# Changing a minibinder against a lipocalin-like protein

The target is a lipocalin-like domain-containing protein from Bacteroidota.

Target sequence: MKNAFVSLLVITGLFMSCKKDKETNATLAPMVLGSWQVVQTQTTHELGHYGPYDPPERVIDSKETLTIDHQGNYAIIDVSSSSLTWTEYDSIPVIHTWVQTADLFSLSSNDTTLDYRIIELTNDVFQFYIKDFRTYNDSTNLVAYEEFQYTYLLEKL

Starting binder: FSLLRVLRNLKNNPEGSPPDIEADLLALLESAGEDSKPVVEAILAALRRLRENGGSSAVEELRQRKQQLRSRGNFYLQFLFEVAIDYVRRRAQ

Backbone model:
Amino acid sequence: MKNAFVSLLVITGLFMSCKKDKETNATLAPMVLGSWQVVQTQTTHELGHYGPYDPPERVIDSKETLTIDHQGNYAIIDVSSSSLTWTEYDSIPVIHTWVQTADLFSLSSNDTTLDYRIIELTNDVFQFYIKDFRTYNDSTNLVAYEEFQYTYLLEKL
Amino acid sequence: FSLLRVLRNLKNNPEGSPPDIEADLLALLESAGEDSKPVVEAILAALRRLRENGGSSAVEELRQRKQQLRSRGNFYLQFLFEVAIDYVRRRAQ
């Protein structure tokens, strides 16, 4: 049965899986480039704690979501192959370097890097989020947590 | 957290008046933590400018303060500014 390892190399379908994955990703991959308008921002705020079992599971104590529709005059994001310019209202644009790998969309400016995760990317729609998460001990000696998720919905200009 | 609830009520209650909002913000200022206090102060200043000088300067005040805080990675405070800017802009028109 150790020769099944050789059969796995032949049967792994690396060629078929890679082709299928690449075909799917190639359909979506170049769509980040261009000019986008932020039309909606959304904050999800979750408070909870970890249960006492192993592995511990999240128990949600509260979850709220606040959505703002900006009607297209909040921010414009211009993505070129070499840079990304984020311009809010009429302010001075902020220039970033950027990397996109699968669902990671990472922006860097000055000494700050923001790692966004892509929810949807088509020719017309670009949606991504970032999370801010912390834990603390509450008065009951359970581990509590607080999580914010900030979601940006963009439309192609 | 209390500031988010006040701003959520502003978003969802289009008939709220500026004096009601100021009273809520003044109450929050007395209990605000250090992270929230600059946001509450900026919103109060913008509301005063809205009454005194008209809306464009009030919106610009909030936009500048939001830009200052965005670079520090405080997305919670940035989102609170977004709510406040949307509110002040609608009232200024």

Every structure and binding effect here is computed; none is measured.

## Variant 1: Q67L and E82G

The binder's loop residue Q67 rests against target E88 and hydrogen-bonds to S91, while its E82, on helix 5, hydrogen-bonds to target T41 and Y74. After Q67L and E82G, does it bind more or less avidly?

Result: Less avidly, the prediction suggests. No reliable binding pose emerges. Both changes remove hydrogen-bonding groups, so either could be responsible. The starting design remains the parent, the best design so far and the base for the next variant.

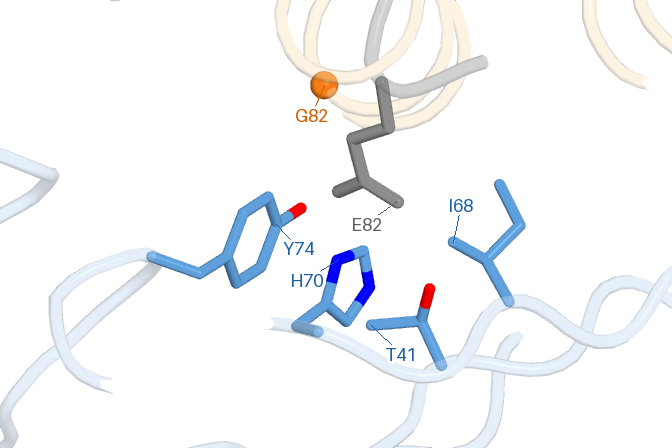
E82G beside target T41, I68 and Y74, with the old side chain gray, the new one orange and target residues blue. Each close-up shows one of several predicted models, with close polar atoms joined by dashes; the discussion ignores those that don't recur across predictions.

## Variant 2: F75R, Y76F and F79D

On binder helix 5, F75 contacts target L114, I130 and Y150; Y76 meets target F148; and F79 covers target T43, L66, I68 and Y150. What do F75R, Y76F and F79D do to binding?

Result: They impair predicted binding, and the parent stays. The binder cannot be placed with confidence. Putting charges where rings met a largely hydrophobic surface is a likely cause, though no change is isolated.

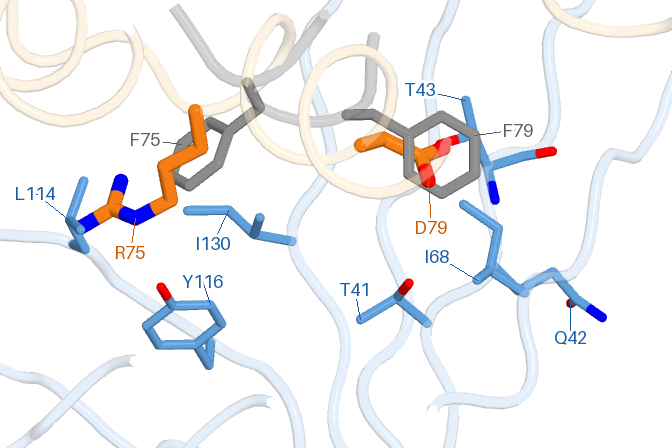
F75R and F79D, overlaid on the parent's pose, near target T43, I68, L114 and I130.

## Variant 3: K66H and Q67E

Binder K66, on helix 4, forms a salt bridge with target E88, and its neighbor Q67 touches target E88 and S91. How would K66H and Q67E change the interaction?

Result: They likely wouldn't, by this prediction, so neither is adopted. H66 hydrogen-bonds to target Y74 and E88, perhaps compensating for the salt bridge. E67 still meets target E88 but loses S91, and binder F75 leaves target L114.

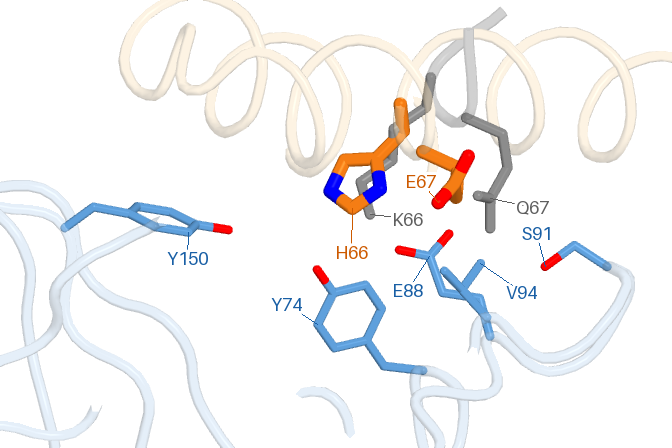
K66H and Q67E with target Y74, E88 and S91.

## Variant 4: F1H, K66R and F79L

F1, at the binder's tip, grazes target H45. Binder K66 pairs with target E88, and F79 sits on the target patch around L66 and I68. F1H, K66R and F79L: keep or toss?

Result: Toss; predicted binding worsens. The pose is uncertain. Leucine may cover the patch less well than a ring, but the other changes could also contribute.

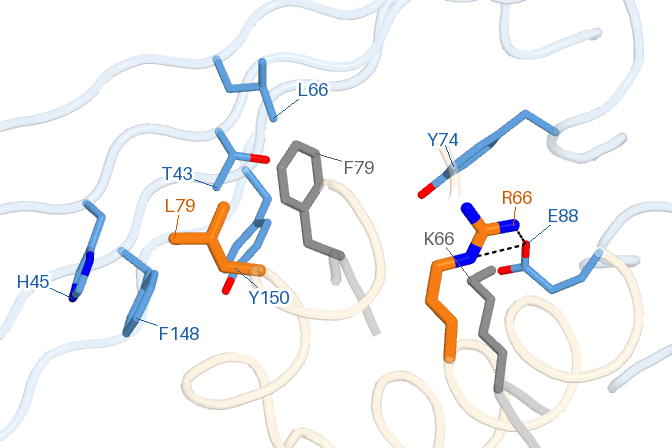
F79L and K66R with target T43, L66, Y74 and E88.

## Variant 5: R89N

R89, on binder helix 5, has no lasting contact with the target. After R89N, is binding more or less avid?

Result: More avid, it seems from the prediction, and this becomes the parent. N89 makes no steady contact either. Elsewhere, binder Q67 gains a hydrogen bond to the backbone of target I92, and binder F75 reaches target Y116. The contacts don't explain how the change produces these shifts.

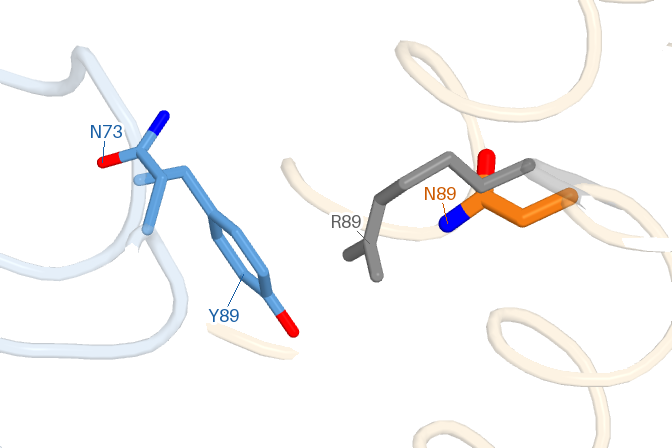
R89N with target N73 and Y89.

## Variant 6: K11E and E82R

K11, on binder helix 1, hydrogen-bonds to the backbone of target T67. Binder E82 bonds to target T41, Y74 and Y150. What do the charge reversals K11E and E82R do to binding?

Result: They severely impair modelled binding and are dropped. No convincing complex forms. Arginine is longer than glutamate and cannot accept hydrogen bonds from those hydroxyls, which may matter, though K11E could share the blame.

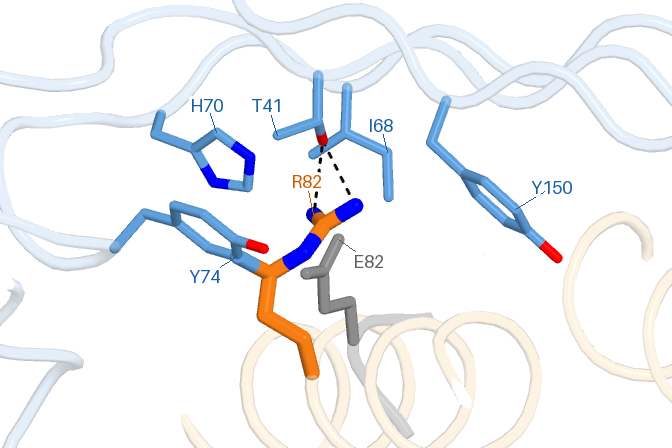
E82R with target T41, Y74 and Y150.

## Variant 7: F79H

In this parent, binder F79 lies across target T41, Q42, T43, L66, I68 and Y150. How would F79H alter the interaction?

Result: It is predicted to weaken it, so phenylalanine stays. H79 gains a hydrogen bond to target T43 but loses T41 and L66. This lone change suggests that a smaller, more polar ring gives up hydrophobic contact worth more than the new bond.

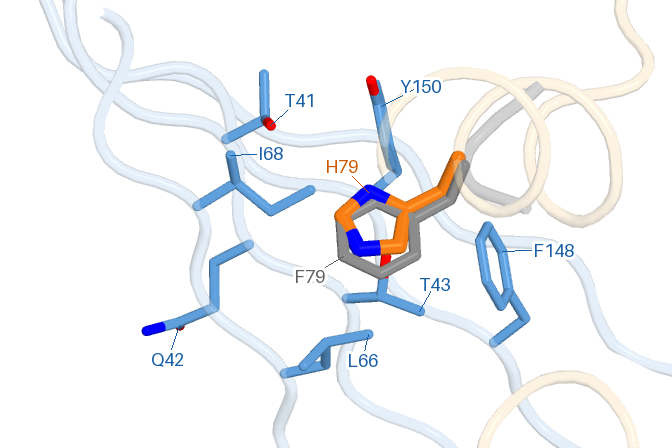
F79H with target T41, T43, L66, I68 and Y150.

## Variant 8: K66Q and E82T

Binder K66 pairs with target E88, hydrogen-bonds to Y74 and leans on Y89. Binder E82 also bonds to target Y74, along with T41 and Y150. Are K66Q and E82T worth keeping?

Result: Toss them; computed binding worsens sharply, with no dependable pose. Glutamine lacks lysine's charge and threonine lacks glutamate's reach, so the pair may disrupt the polar network around target Y74.

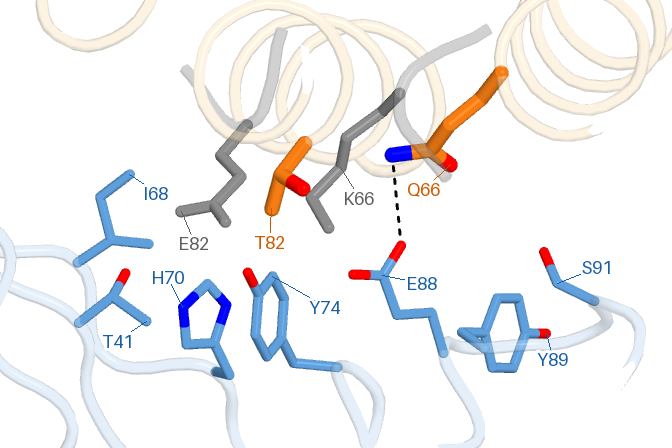
K66Q and E82T with target T41, Y74, E88 and Y89.

## Variant 9: K66D and Q78N

Binder K66 bridges to target E88, while Q78, on binder helix 5, hydrogen-bonds to target Y150 and Y152. With K66D and Q78N, does the binder hold on more or less avidly?

Result: Far less avidly, according to the prediction, and the parent stands. The pose is unresolved. Aspartate could repel target E88, and the shorter asparagine might fall short of the tyrosines.

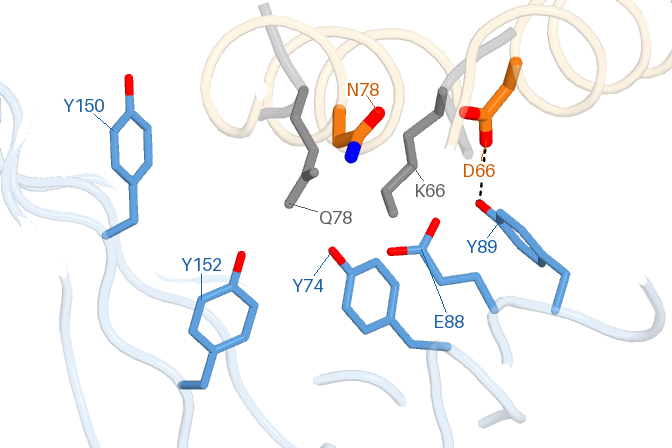
K66D and Q78N with target E88, Y150 and Y152.

## Variant 10: R8G and I85F

R8, on binder helix 1, makes a salt bridge with target E64. I85, on binder helix 5, only brushes target Y89. What effect do R8G and I85F have?

Result: They greatly impair predicted binding and are discarded. No clear placement emerges. Glycine removes the salt bridge and may loosen the helix, while phenylalanine could crowd the interface.

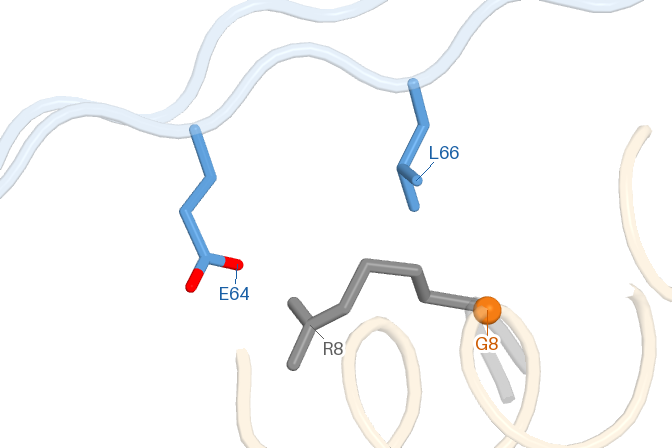
R8G, overlaid on the parent's pose, with target E64 and L66.

## Variant 11: K11H, Y76V and Q78W

Binder K11 bonds to the target backbone at T67, Y76 rests on target F148, and Q78 bonds to target Y150 and Y152. How would K11H, Y76V and Q78W affect the interaction?

Result: They would weaken it greatly in the model, so the parent is retained. Without a trustworthy pose, the cause is unclear. Tryptophan may be too bulky for glutamine's place, and valine is a poor helix former.

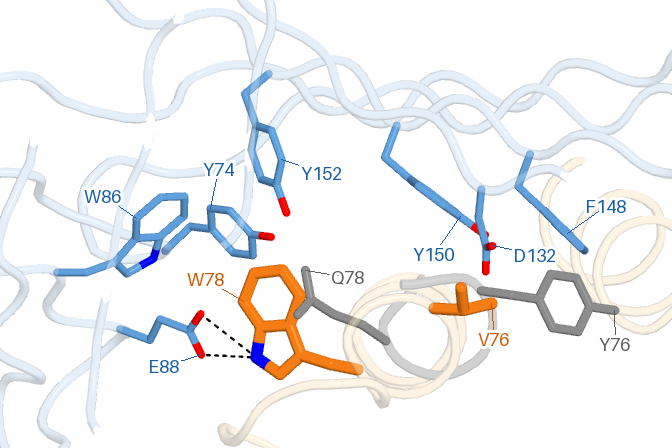
Q78W and Y76V with target F148, Y150 and Y152.

## Variant 12: R8L and F75W

Binder R8 pairs with target E64, and binder F75 nestles among target L114, Y116, I130 and Y150. R8L and F75W: keep or toss?

Result: Toss; expected binding falls steeply, and the binder finds no settled position. Tryptophan may overfill phenylalanine's site. As in variant 10, the salt bridge to target E64 is also removed, but neither variant tests that loss alone.

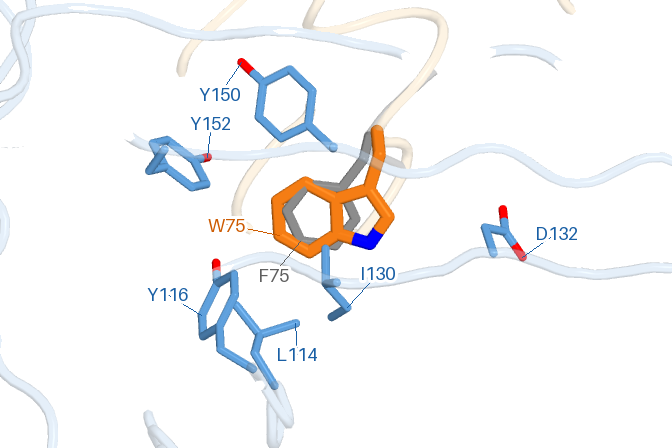
F75W with target L114, Y116, I130 and Y150.

## Variant 13: R63T and R70I

R63, on binder helix 4, lies against target Y89. The binder's loop residue R70 lies on target W86, pairs with E88 and hydrogen-bonds to H96. After R63T and R70I, is binding more or less avid?

Result: Much less avid, as modelled, and neither change is kept. The complex is too uncertain to read. Short, branched side chains probably cannot replace arginine's combination of reach, charge and contact with aromatic rings.

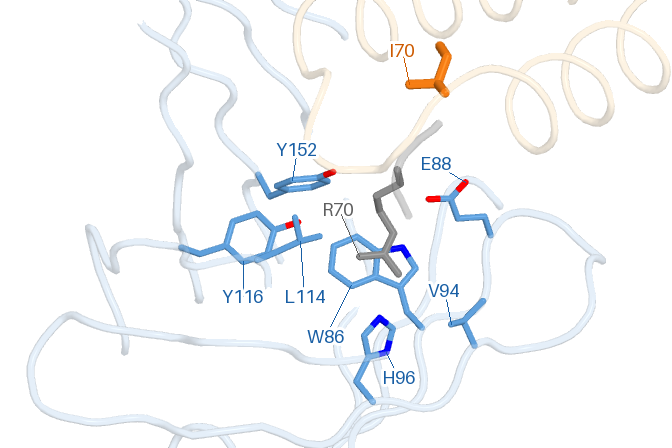
R70I, overlaid on the parent's pose, with target W86, E88 and H96.

## Variant 14: N9P and Y76K

N9, on binder helix 1, makes no consistent target contact, while binder Y76 sits against target F148. What do N9P and Y76K do to binding?

Result: They enhance predicted binding, and both enter the parent. K76 still meets target F148, suggesting that lysine's hydrocarbon stem can stand in for a ring, with its charge near target E146. Binder Q64, F75 and F79 gain contact with target S91, D132 and F148, respectively, while binder Q67 loses its bonds to target S91 and I92. Proline might also reshape helix 1, so the credit cannot be assigned.

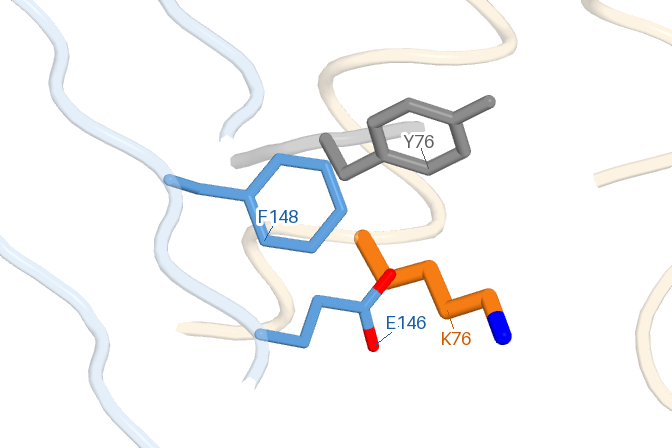
Y76K with target E146 and F148.

## Variant 15: K66R and E82Q

Binder K66 and E82 each hydrogen-bond to target Y74, and K66 also pairs with target E88. How would K66R and E82Q change the interaction?

Result: Hardly at all, the prediction indicates, and the parent stays. R66 preserves the salt bridge, while Q82 rests on target I68; neither bonds to Y74. A new salt bridge from binder R63 to target D90 may help offset those losses.

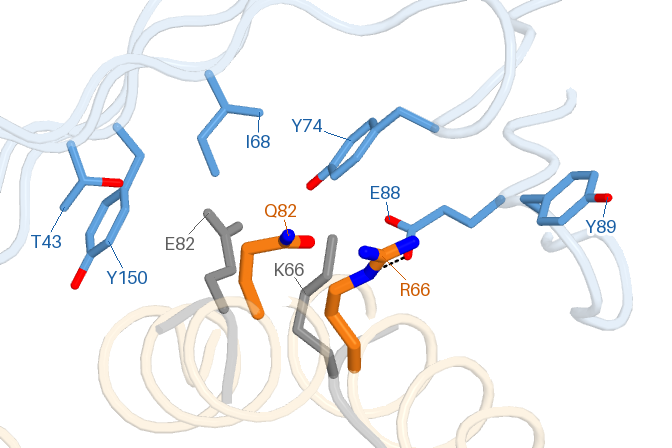
K66R and E82Q with target I68, Y74 and E88.

## Variant 16: K11A, F79Y and V83L

Binder K11 now rests on target L66, which V83, on binder helix 5, only skims. Binder F79 contacts target T43, H45 and F148, and its backbone bonds to target Y150. Should K11A, F79Y and V83L be kept or tossed?

Result: Kept; computed binding improves, giving a new parent. Y79 preserves phenylalanine's contacts, consistent with this site suiting a large ring, while A11 and L83 touch target L66 only lightly. Binder N12 gains a hydrogen bond to target E64, and binder E82 loses its bond to target Y74. These shifts don't single out a cause.

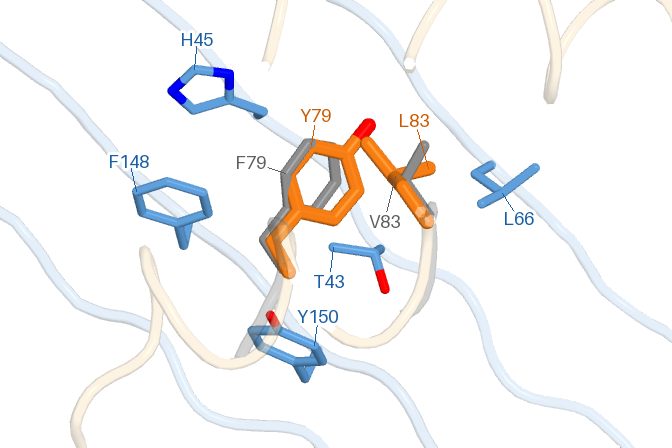
F79Y and V83L with target T43, H45, L66 and F148.

## Variant 17: R5D and E82D

R5, on binder helix 1, has no stable target partner, and binder E82 now scarcely reaches target Y74. After R5D and E82D, does the binder bind more or less avidly?

Result: More avidly, the model suggests, and both changes carry forward. D82 rests against target Y74 and hydrogen-bonds to it and Y150, so the shorter acid may fit these hydroxyls better. Binder R8, K66 and R70 gain hydrogen bonds to target H45, Y89 and Y116, respectively, though binder N12 loses its bond to target E64. D5 has no steady contact but could contribute indirectly.

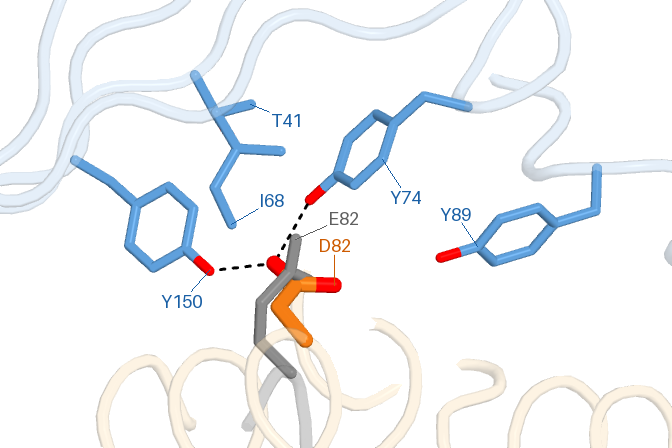
E82D with target Y74, Y89 and Y150.

## Variant 18: L47V, K66R and R72K

L47, on binder helix 3, makes no regular target contact. Binder K66 hydrogen-bonds to target Y74 and Y89, and the binder's loop residue R72 grazes target T112. What do L47V, K66R and R72K do to binding?

Result: They impair predicted binding, so the parent stays. R66 trades the tyrosine hydrogen bonds for packing against target Y74 and a salt bridge with E88. Binder R70 loses its bond to target Y116, and binder A11 leaves target L66. These losses may matter, but K66R also appears in the neutral variant 15, and L47V could disturb the binder's own packing.

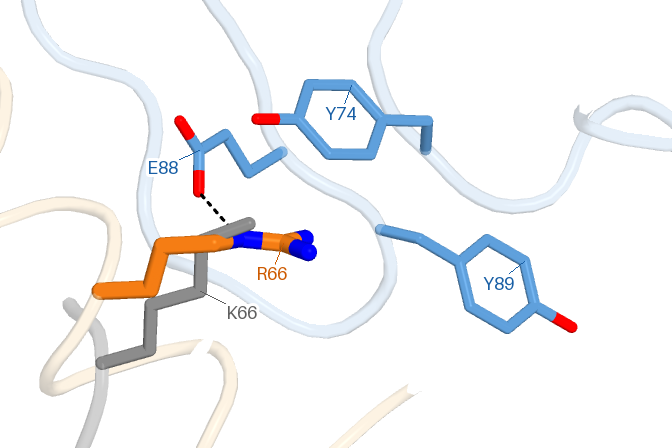
K66R with target Y74, E88 and Y89.

## The final design

Variant 17 is the best overall, with far better predicted binding than the start and a confidently modelled interface. It carries R5D, N9P, K11A, Y76K, F79Y, E82D, V83L and R89N.

Final binder: FSLLDVLRPLANNPEGSPPDIEADLLALLESAGEDSKPVVEAILAALRRLRENGGSSAVEELRQRKQQLRSRGNFKLQYLFDLAIDYVNRRAQ

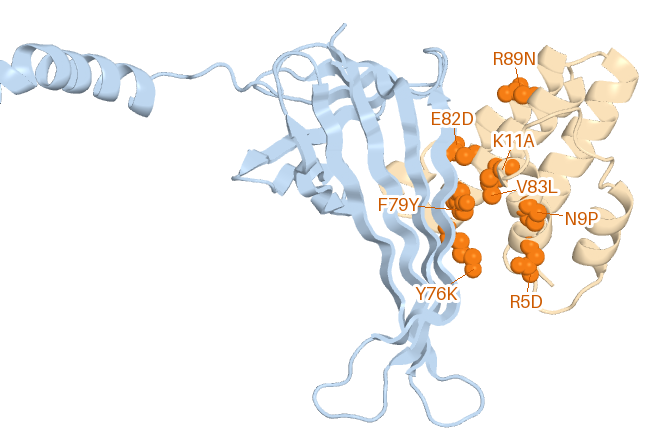
The final complex, with the target pale blue, the binder pale orange and side chains that differ from the start as orange spheres.

## What this target wants from a binder

The predictions favor aromatic rings on binder helix 5, laid against the target's strands: phenylalanine at 75 against target I130 and Y150, and phenylalanine or tyrosine at 79 against target T43, L66, F148 and Y150. Binder position 76 needs no ring, since lysine there lies on target F148 and pairs with E146.

Beside these rings, they favor polar partners for the target's tyrosines. Binder Q78 bonds to target Y152, D82 to target Y74 and Y150, and K66 to target Y74 and Y89. They also favor keeping the binder's arginines: R8 at target E64, R63 at target Y89, and R70 among target W86, E88, H96 and Y116.

The clearest thing to avoid is histidine at binder position 79, which lowers predicted binding by itself. The other warnings come from combined changes and are less certain: charge at 75 or 79, tryptophan at 75 or 78, an acid at 66, glycine, threonine or arginine at 82, and loss of those interface arginines. Positions without steady target contact also deserve a look, as the predicted gain from R89N shows.